Target, a cAMP-binding protein from Pseudomonadota: MQDFDTLPLFRQLSPDSLQLLRQGVVTAECQPGSPVLYKGQAISGAYFVLRGRLRVYSLAPNGNEATLYCIDPGETCVFALNSLFNDLRYPAWVQAEQPTTVALVPGPLYRTLFAREDAIRDLTVHTLATLVFRLMQELEQVHAYKLNQRLANLLLLQASAAGELRQTQQQLADHLGTTREVVARLLGELAADGLVATGRGLIRIRDAQRLAALIASP

Starting minibinder: MTKEEKKEKVKFLIFVLKFLKELLIEWNGTDFSEVNYDDPIQVKLYYVHLALVALIEQYERLLKELEQ

Structure prediction before any mutation:
Amino acid sequence: MQDFDTLPLFRQLSPDSLQLLRQGVVTAECQPGSPVLYKGQAISGAYFVLRGRLRVYSLAPNGNEATLYCIDPGETCVFALNSLFNDLRYPAWVQAEQPTTVALVPGPLYRTLFAREDAIRDLTVHTLATLVFRLMQELEQVHAYKLNQRLANLLLLQASAAGELRQTQQQLADHLGTTREVVARLLGELAADGLVATGRGLIRIRDAQRLAALIASP
Amino acid sequence: MTKEEKKEKVKFLIFVLKFLKELLIEWNGTDFSEVNYDDPIQVKLYYVHLALVALIEQYERLLKELEQ
């Protein structure tokens, strides 16, 4: 339980929900390179990283590891929720990349917290959006996305419920690995097409479905 | 990365994206055919759903190309 309460999420829970979490969570310390999950394992629950980093990887036929993505503190790997898909087995290997503390929240407990706590719903959505964004980044090793596709993905995944993203063009340029001038041009093109509206430090989504269509285009 | 390694990575990523899509529908309670824009959590789930669908389409196209 040492670092359990250091995460902002767990501090935001109601006293009753925090008590349920403390009673039901299982924690473990992992040394670098130690296995956490293996392919074919039956599991039911969310693994949270409290400290350290987990690496999710597959094995090539020649035995070499291929990293698919990493899980940082405050994040979870939610595809371990086996209760949604009977007979699902974990499809990869997971190991600690550095000294790591993990917390397992059993699936039924996670569903209870999700139903009761806005903080859990907000975290779940944010974690999923972050994971989807990271999966796109990991795939860029095998496929080059156009910058307008990467911008559209970022807008959908990071916009507020009001469809607003409060970032400057320079901040977006840093996220996309490009220049402010390129971002300004891309945003101008999206605005001209009616997909966004722009202001100083504010971008508003006007047509989320057409933004998604850009991500899907060849 | 070899062509076979790329195929395995793309297959895994498609599986993860589809798993997340189904999980998202389960947590939302519906398949986003109707979205309650007065519910900020449902709106955010919908935006993530749109990105997931788009990425699945792109990755399935890429996998098809890699299998040629």
């Amino acid at each position: 339980m040492q670092d359990f309460d250091t995460l902002p999420l767990f501090r935001q829970l109601s006293p009753d929900s925090l008590q349920l979490l403390r009673q039901g969570v299982v924690t473990a310390e992992c040394q670098p390179g130690s296995p956490v999950l293996y392919k074919g394992q039956a599991i039911s629950g969310a693994y949270f990283v409290l400290r350290g980093r987990l690496r999710v990887y597959s094995l090539a036929p020649n035995g070499n590891e291929a990293t698919l993505y990493c899980i940082d503190p405050g994040e979870t790997c939610v595809f371990a929720l086996n209760s949604l898909f009977n007979d699902l087995r974990y499809p990869a290997w997971v190991q600690a990349e550095q000294p790591t503390t993990v917390a397992l929240v059993p699936g039924p407990l996670y569903r209870t917290l999700f139903a009761r706590e806005d903080a859990i719903r907000d975290l779940t959505v944010h974690t999923l959006a972050t994971l989807v964004f990271r999966l796109m980044q990991e795939l860029e090793q095998v496929h080059a996305y156009k910058l307008n596709q990467r911008l559209a993905n970022l807008l959908l995944l990071q916009a507020s419920a009001a469809g607003e993203l409060r970032q400057t063009q320079q901040q977006l340029a840093d996220h996309l690995g490009t220049t402010r001038e390129v971002v300004a041009r891309l945003l101008g093109e999206l605005a001209a097409d009616g997909l966004v509206a722009t202001g100083r430090g504010l971008i508003r989504i006007r047509d989320a479905q057409r933004l998604a269509a850009l991500i899907a285009s060849p | 990365m070899t062509k076979e390694e790329k195929k395995e990575k793309v297959k895994f990523l498609i599986f993860v994206l589809k798993f997340l899509k189904e999980l998202l529908i389960e947590w939302n309670g519906t398949d986003f055919s109707e979205v309650n824009y007065d519910d900020p959590i449902q709106v955010k789930l919908y935006y993530v759903h749109l990105a997931l669908v788009a990425l699945i389409e792109q990755y399935e196209r890429l996998l098809k190309e890699l299998e040629q």

All structures and binding outcomes here are computed predictions, not laboratory measurements.

## Trial 1: Leu50Val

Leu50Val, in the binder's second helix, performs about as well in silico as the starting design, which is retained. Leucine rests against target Ala208 and Gln209, while valine keeps Ala208 and trades Gln209 for Leu156 and Ala212. Either aliphatic side chain seems to suit this mostly nonpolar patch.

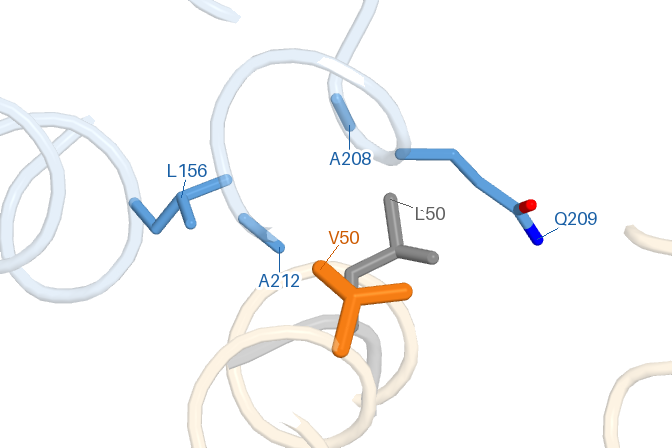
Leu50Val, with the old side chain in gray, the new one in orange, and target Leu156, Ala208, Gln209 and Ala212 in blue. Here and below, any dashes link polar atoms that lie close in one sampled model; the discussion ignores those that don't recur across predictions.

## Trial 2: Lys9Arg + Glu57Lys

Lys9Arg + Glu57Lys, one substitution in each helix, leaves predicted binding about the same and is not kept. Arginine preserves the salt bridge to target Glu138, as a positive side chain can, and hydrogen bonds to Ser58 instead of Gln141. Binder position 57 touches target Ala216 with either charge.

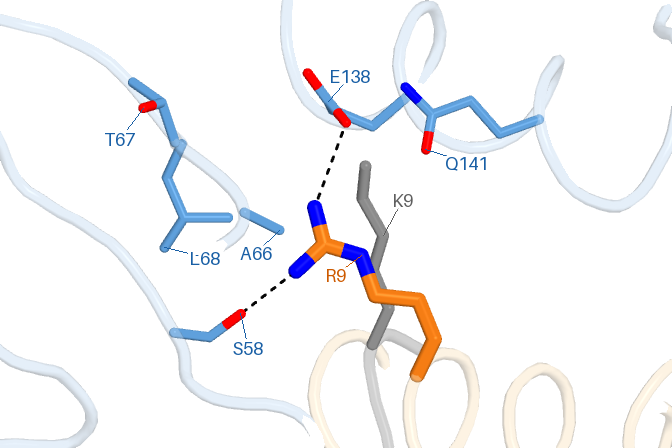
Lys9Arg with target Ser58, Leu68, Glu138 and Gln141.

## Trial 3: Val48Gln

Val48Gln, in helix 2, gives a far better predicted binder than the starting design. Valine lies against target Ala129, whereas glutamine contacts Leu157 and hydrogen bonds to its backbone, which a hydrocarbon side chain cannot do.

The binder also shifts on the target. Its Glu8 gains a hydrogen bond to target Ser58, its Lys9 bonds to the backbone of target Leu68 instead of to Gln141, and its Val10 meets target Leu139, while its Val16 leaves target Leu135. The benefit may come from both the glutamine's bond and this wider rearrangement. Val48Gln is carried forward.

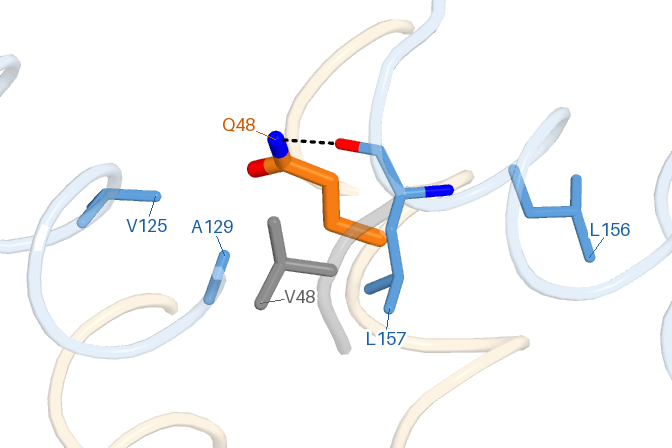
Val48Gln with target Val125, Ala129, Leu156 and Leu157.

## Trial 4: Leu52Val

The calculation has no clear preference between Leu52Val and the best design so far, so leucine stays. In the shifted pose this helix 2 residue sits against target Leu157, which the shorter valine only grazes. Close packing here appears to be dispensable.

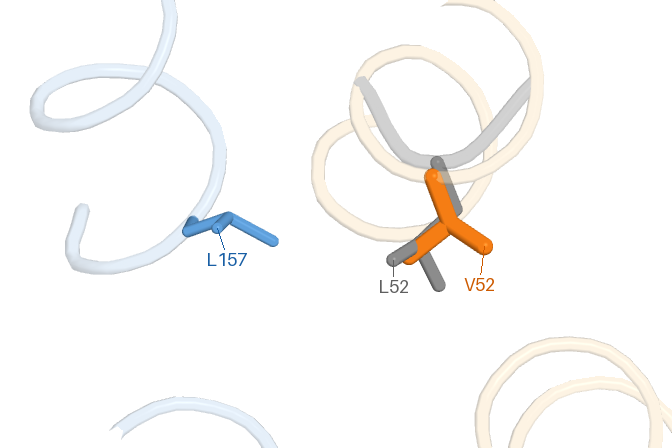
Leu52Val beside target Leu157.

## Trial 5: Phe19Glu + Leu23Val

Phe19Glu + Leu23Val, both in helix 1, roughly matches the best design so far in silico and is not adopted. The phenylalanine's contacts with target Phe79, Phe85, Leu88 and Leu128 give way to a hydrogen bond from glutamate to the Leu81 backbone. Binder position 23 keeps target Phe85, Phe114 and Thr124. The new bond may help offset the lost ring, but the two substitutions' effects cannot be separated.

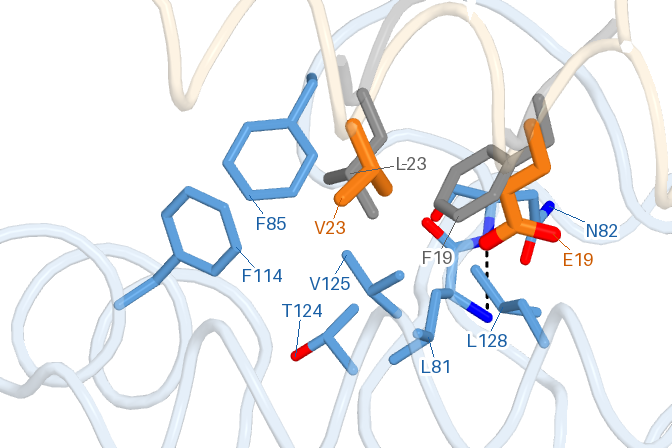
Phe19Glu + Leu23Val with target Leu81, Phe85, Phe114, Thr124 and Leu128.

## Trial 6: Lys44Thr + Ala54Phe

With Lys44Thr + Ala54Phe in helix 2, predicted binding is essentially unchanged, and neither is kept. Threonine holds on to target Ala161 but loses Ser160. Alanine fits against target Ala212, Ile215 and Ala216, while the bulkier phenylalanine contacts Ala216 and Tyr145. Gains and losses may simply balance.

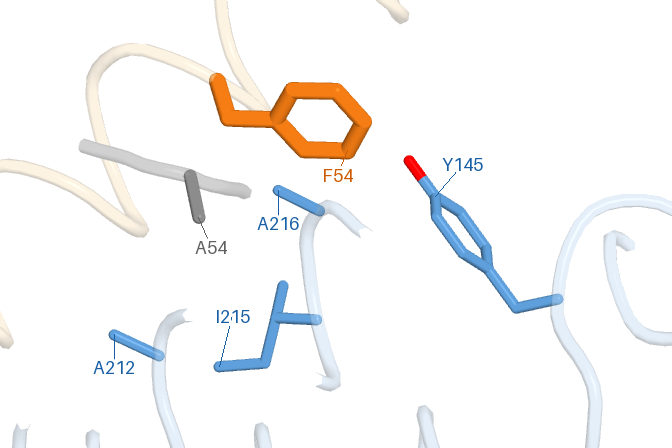
Ala54Phe with target Tyr145, Ala212, Ile215 and Ala216.

## Trial 7: Leu24Trp + Gln58Trp

Leu24Trp + Gln58Trp underperforms the best design so far by a wide margin in silico and is dropped. The leucine in helix 1 touches target Val125 and the glutamine in helix 2 touches Tyr145, but neither tryptophan finds a stable partner. Binder Gln48 also loses its hydrogen bond to target Leu157. One or both large rings probably disturb how the helices sit.

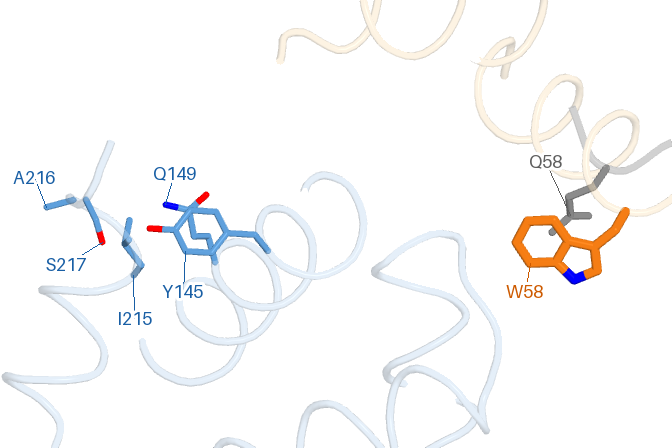
Gln58Trp with target Tyr145, Gln149, Ile215, Ala216 and Ser217.

## Trial 8: Leu23Val + Leu62Val

Leu23Val + Leu62Val outperforms the best design so far in silico. Binder position 23 again retains target Phe85, Phe114 and Thr124. Near the end of helix 2, Leu62 only brushes target Tyr145, whereas valine settles against His143. Binder Leu13 and Leu20 also gain contacts with target Leu139 and Ala129, respectively.

The smaller side chains may let the helices seat more closely, though neither substitution is tested alone. Both are carried forward with Val48Gln.

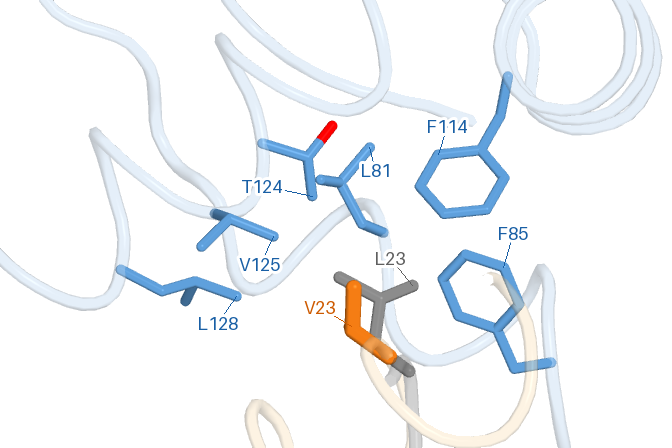
Leu23Val with target Phe85, Phe114 and Thr124.

## Trial 9: Met1Ala

Met1Ala, at the binder's N-terminus, is disfavored by the calculation relative to the best design so far, so methionine stays. Methionine skims target Glu138, Leu139 and Gln141, and alanine makes no lasting contact. Elsewhere some contacts form and others break, leaving no clear explanation for the decline.

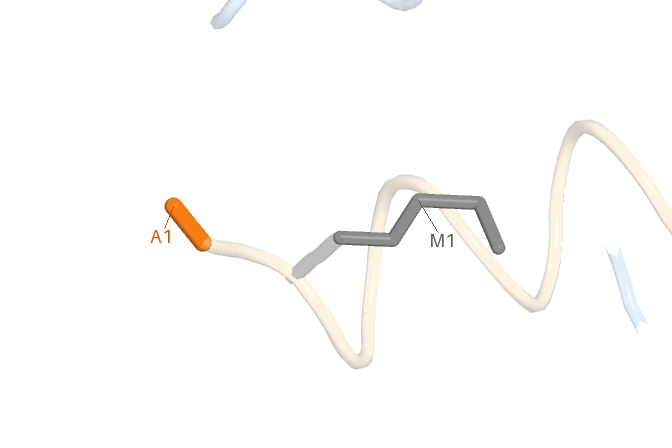
Met1Ala, with the old binder laid onto the new pose and no target residue close enough to draw.

## Trial 10: Tyr59Lys

Tyr59Lys, in helix 2, makes a poorer predicted binder than the best design so far and is set aside. Tyrosine lies against target Met136 and Tyr145, while lysine hardly reaches Met136. A flexible, charged chain is probably a poor substitute for a ring beside these largely nonpolar groups. Binder Pro40 also loses its backbone hydrogen bond with target Ala162.

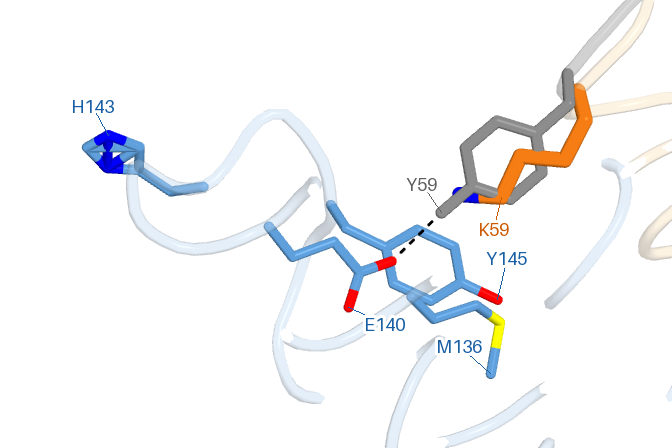
Tyr59Lys with target Met136, Glu140, His143 and Tyr145.

## Trial 11: Leu17Phe

Leu17Phe, in helix 1, is neither favored nor disfavored by the calculation, and leucine remains. Phenylalanine keeps the contact with target Val132 and adds Met136, while binder Leu13 moves from the first of these to the second. There seems to be room for a larger hydrophobic group, but no net reward.

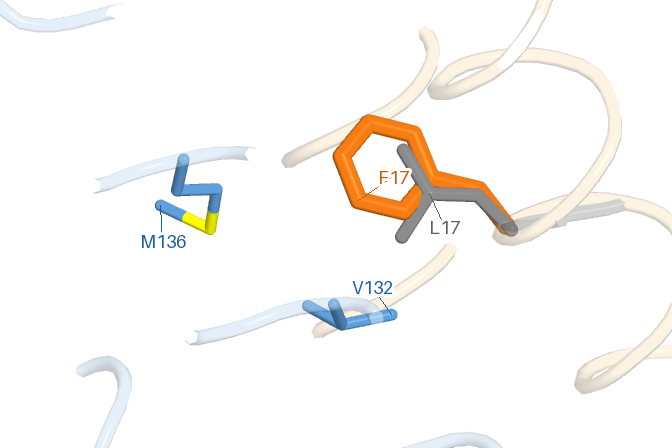
Leu17Phe with target Val132 and Met136.

## Trial 12: Leu13Tyr + Glu22Arg

The helix 1 pair Leu13Tyr + Glu22Arg underperforms the best design so far in silico and is not kept. Tyrosine retains leucine's contacts with target Val132, Leu135 and Leu139, adding Met136 and a hydrogen bond to the Val132 backbone. Where glutamate has no consistent partner, arginine meets target Phe85 and forms a salt bridge with Asp87.

These local gains do not explain the result. The cost may lie in helix 2, where Gln58 loses its hydrogen bond to the target's Ile215 backbone and Tyr59 moves from target Met136 to Leu139.

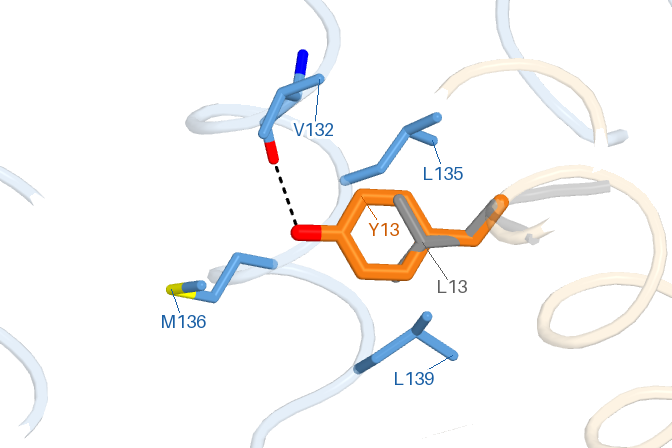
Leu13Tyr with target Val132, Leu135, Met136 and Leu139.

## Trial 13: Phe19Ser + Tyr47Asn

Phe19Ser + Tyr47Asn comes out about level with the best design so far in silico and is not adopted. Serine gives up the ring's packing with target Leu81, Phe85, Leu88 and Leu128, only grazing Asn82 and Leu88. Asparagine keeps target Leu156 but loses Gly163, Ile205 and Ala208. The contacts do not show why removing a ring from each helix costs so little.

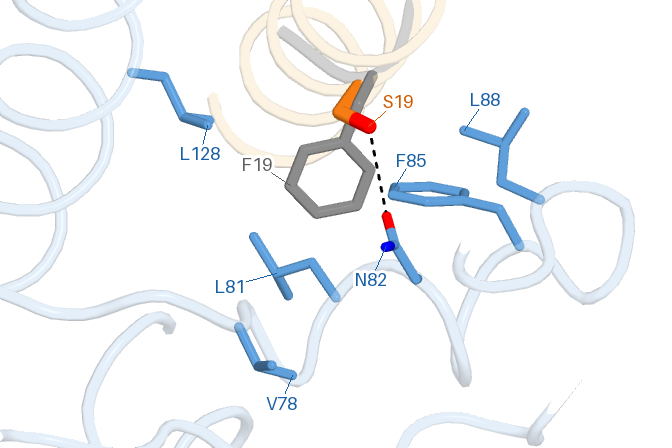
Phe19Ser with target Leu81, Asn82, Phe85, Leu88 and Leu128.

## Trial 14: Glu4Ala

Predicted binding hardly moves with Glu4Ala, early in helix 1, and glutamate is retained. It leans on target Pro61, while alanine makes only glancing contact with Ala60 and Pro61. This peripheral contact seems to contribute little.

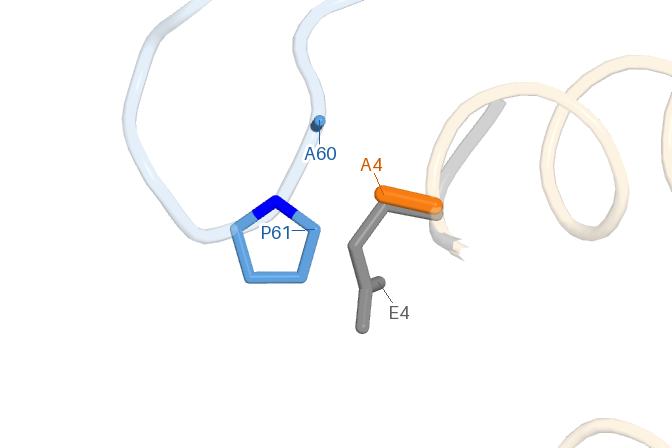
Glu4Ala with target Ala60 and Pro61.

## Trial 15: Tyr59Gln

The calculation disfavors Tyr59Gln against the best design so far, so tyrosine stays. Glutamine hydrogen bonds to target Tyr145 but does not reproduce the ring's packing against it and Met136. As with lysine here, binder Leu13 also loses target Leu139. Together, the two variants suggest that this site prefers a broad aromatic surface to a flexible polar chain.

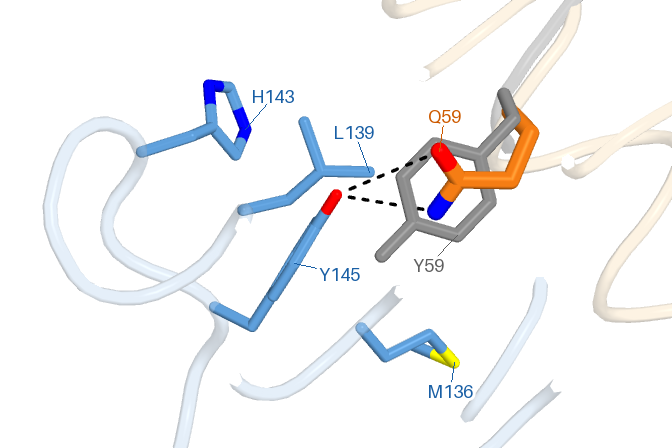
Tyr59Gln with target Met136, Leu139, His143 and Tyr145.

## Trial 16: Glu22Pro

Glu22Pro yields a predicted binder on a par with the best design so far and is not taken forward. Glutamate has no lasting target contact, whereas proline touches target Phe85. Binder Leu20 meanwhile loses target Ala129. Proline usually strains a helix, but no net penalty appears at this point in helix 1.

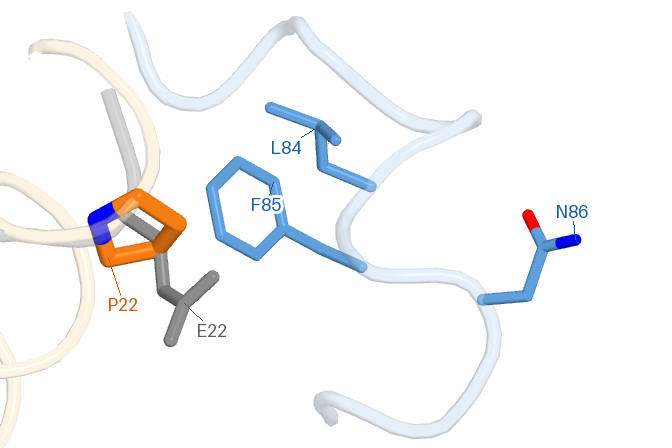
Glu22Pro with target Leu84, Phe85 and Asn86.

## The best design overall

The best design carries Leu23Val + Val48Gln + Leu62Val. It is a far better predicted binder than the starting design, and its interface is modelled with confidence.

Final sequence: MTKEEKKEKVKFLIFVLKFLKEVLIEWNGTDFSEVNYDDPIQVKLYYQHLALVALIEQYERVLKELEQ

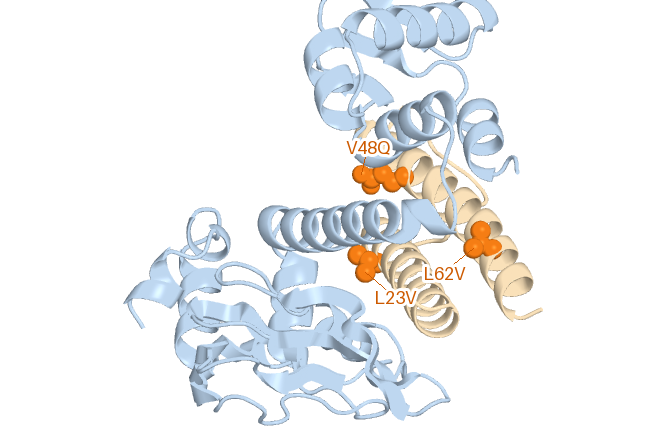
The final complex, with the target in pale blue, the binder in pale orange and the side chains that differ from the start as orange spheres.

## What this target wants from a binder

The predictions favor two helices with a mostly hydrophobic face, supported by hydrogen bonds to the target's backbone. On helix 2, the clearest preference is for glutamine over valine at position 48, where it bonds to target Leu157. They also favor the Tyr59 ring against target Met136 and Tyr145. Nearby in the model, binder Leu55 packs against the same pair, and Gln58 bonds to target His143 and the backbone of Ile215 and Ser217.

On helix 1, nonpolar Phe12, Leu13 and Leu20 cover target residues including Leu68, Val125, Leu128, Val132 and Leu135, while a positive residue at binder position 9 pairs with target Glu138. Valines at binder positions 23 and 62 are favored as a pair. Positions 4, 17, 22, 50 and 52 tolerate the single substitutions tried, and positions 19, 44, 47, 54 and 57 tolerate paired ones.

The predictions argue against lysine or glutamine at binder position 59, alanine at position 1, and the pairs Leu24Trp + Gln58Trp and Leu13Tyr + Glu22Arg. Both pairs add bulk and lose a hydrogen bond to the target's backbone, which suggests that preserving those bonds matters more to predicted binding than adding contacts.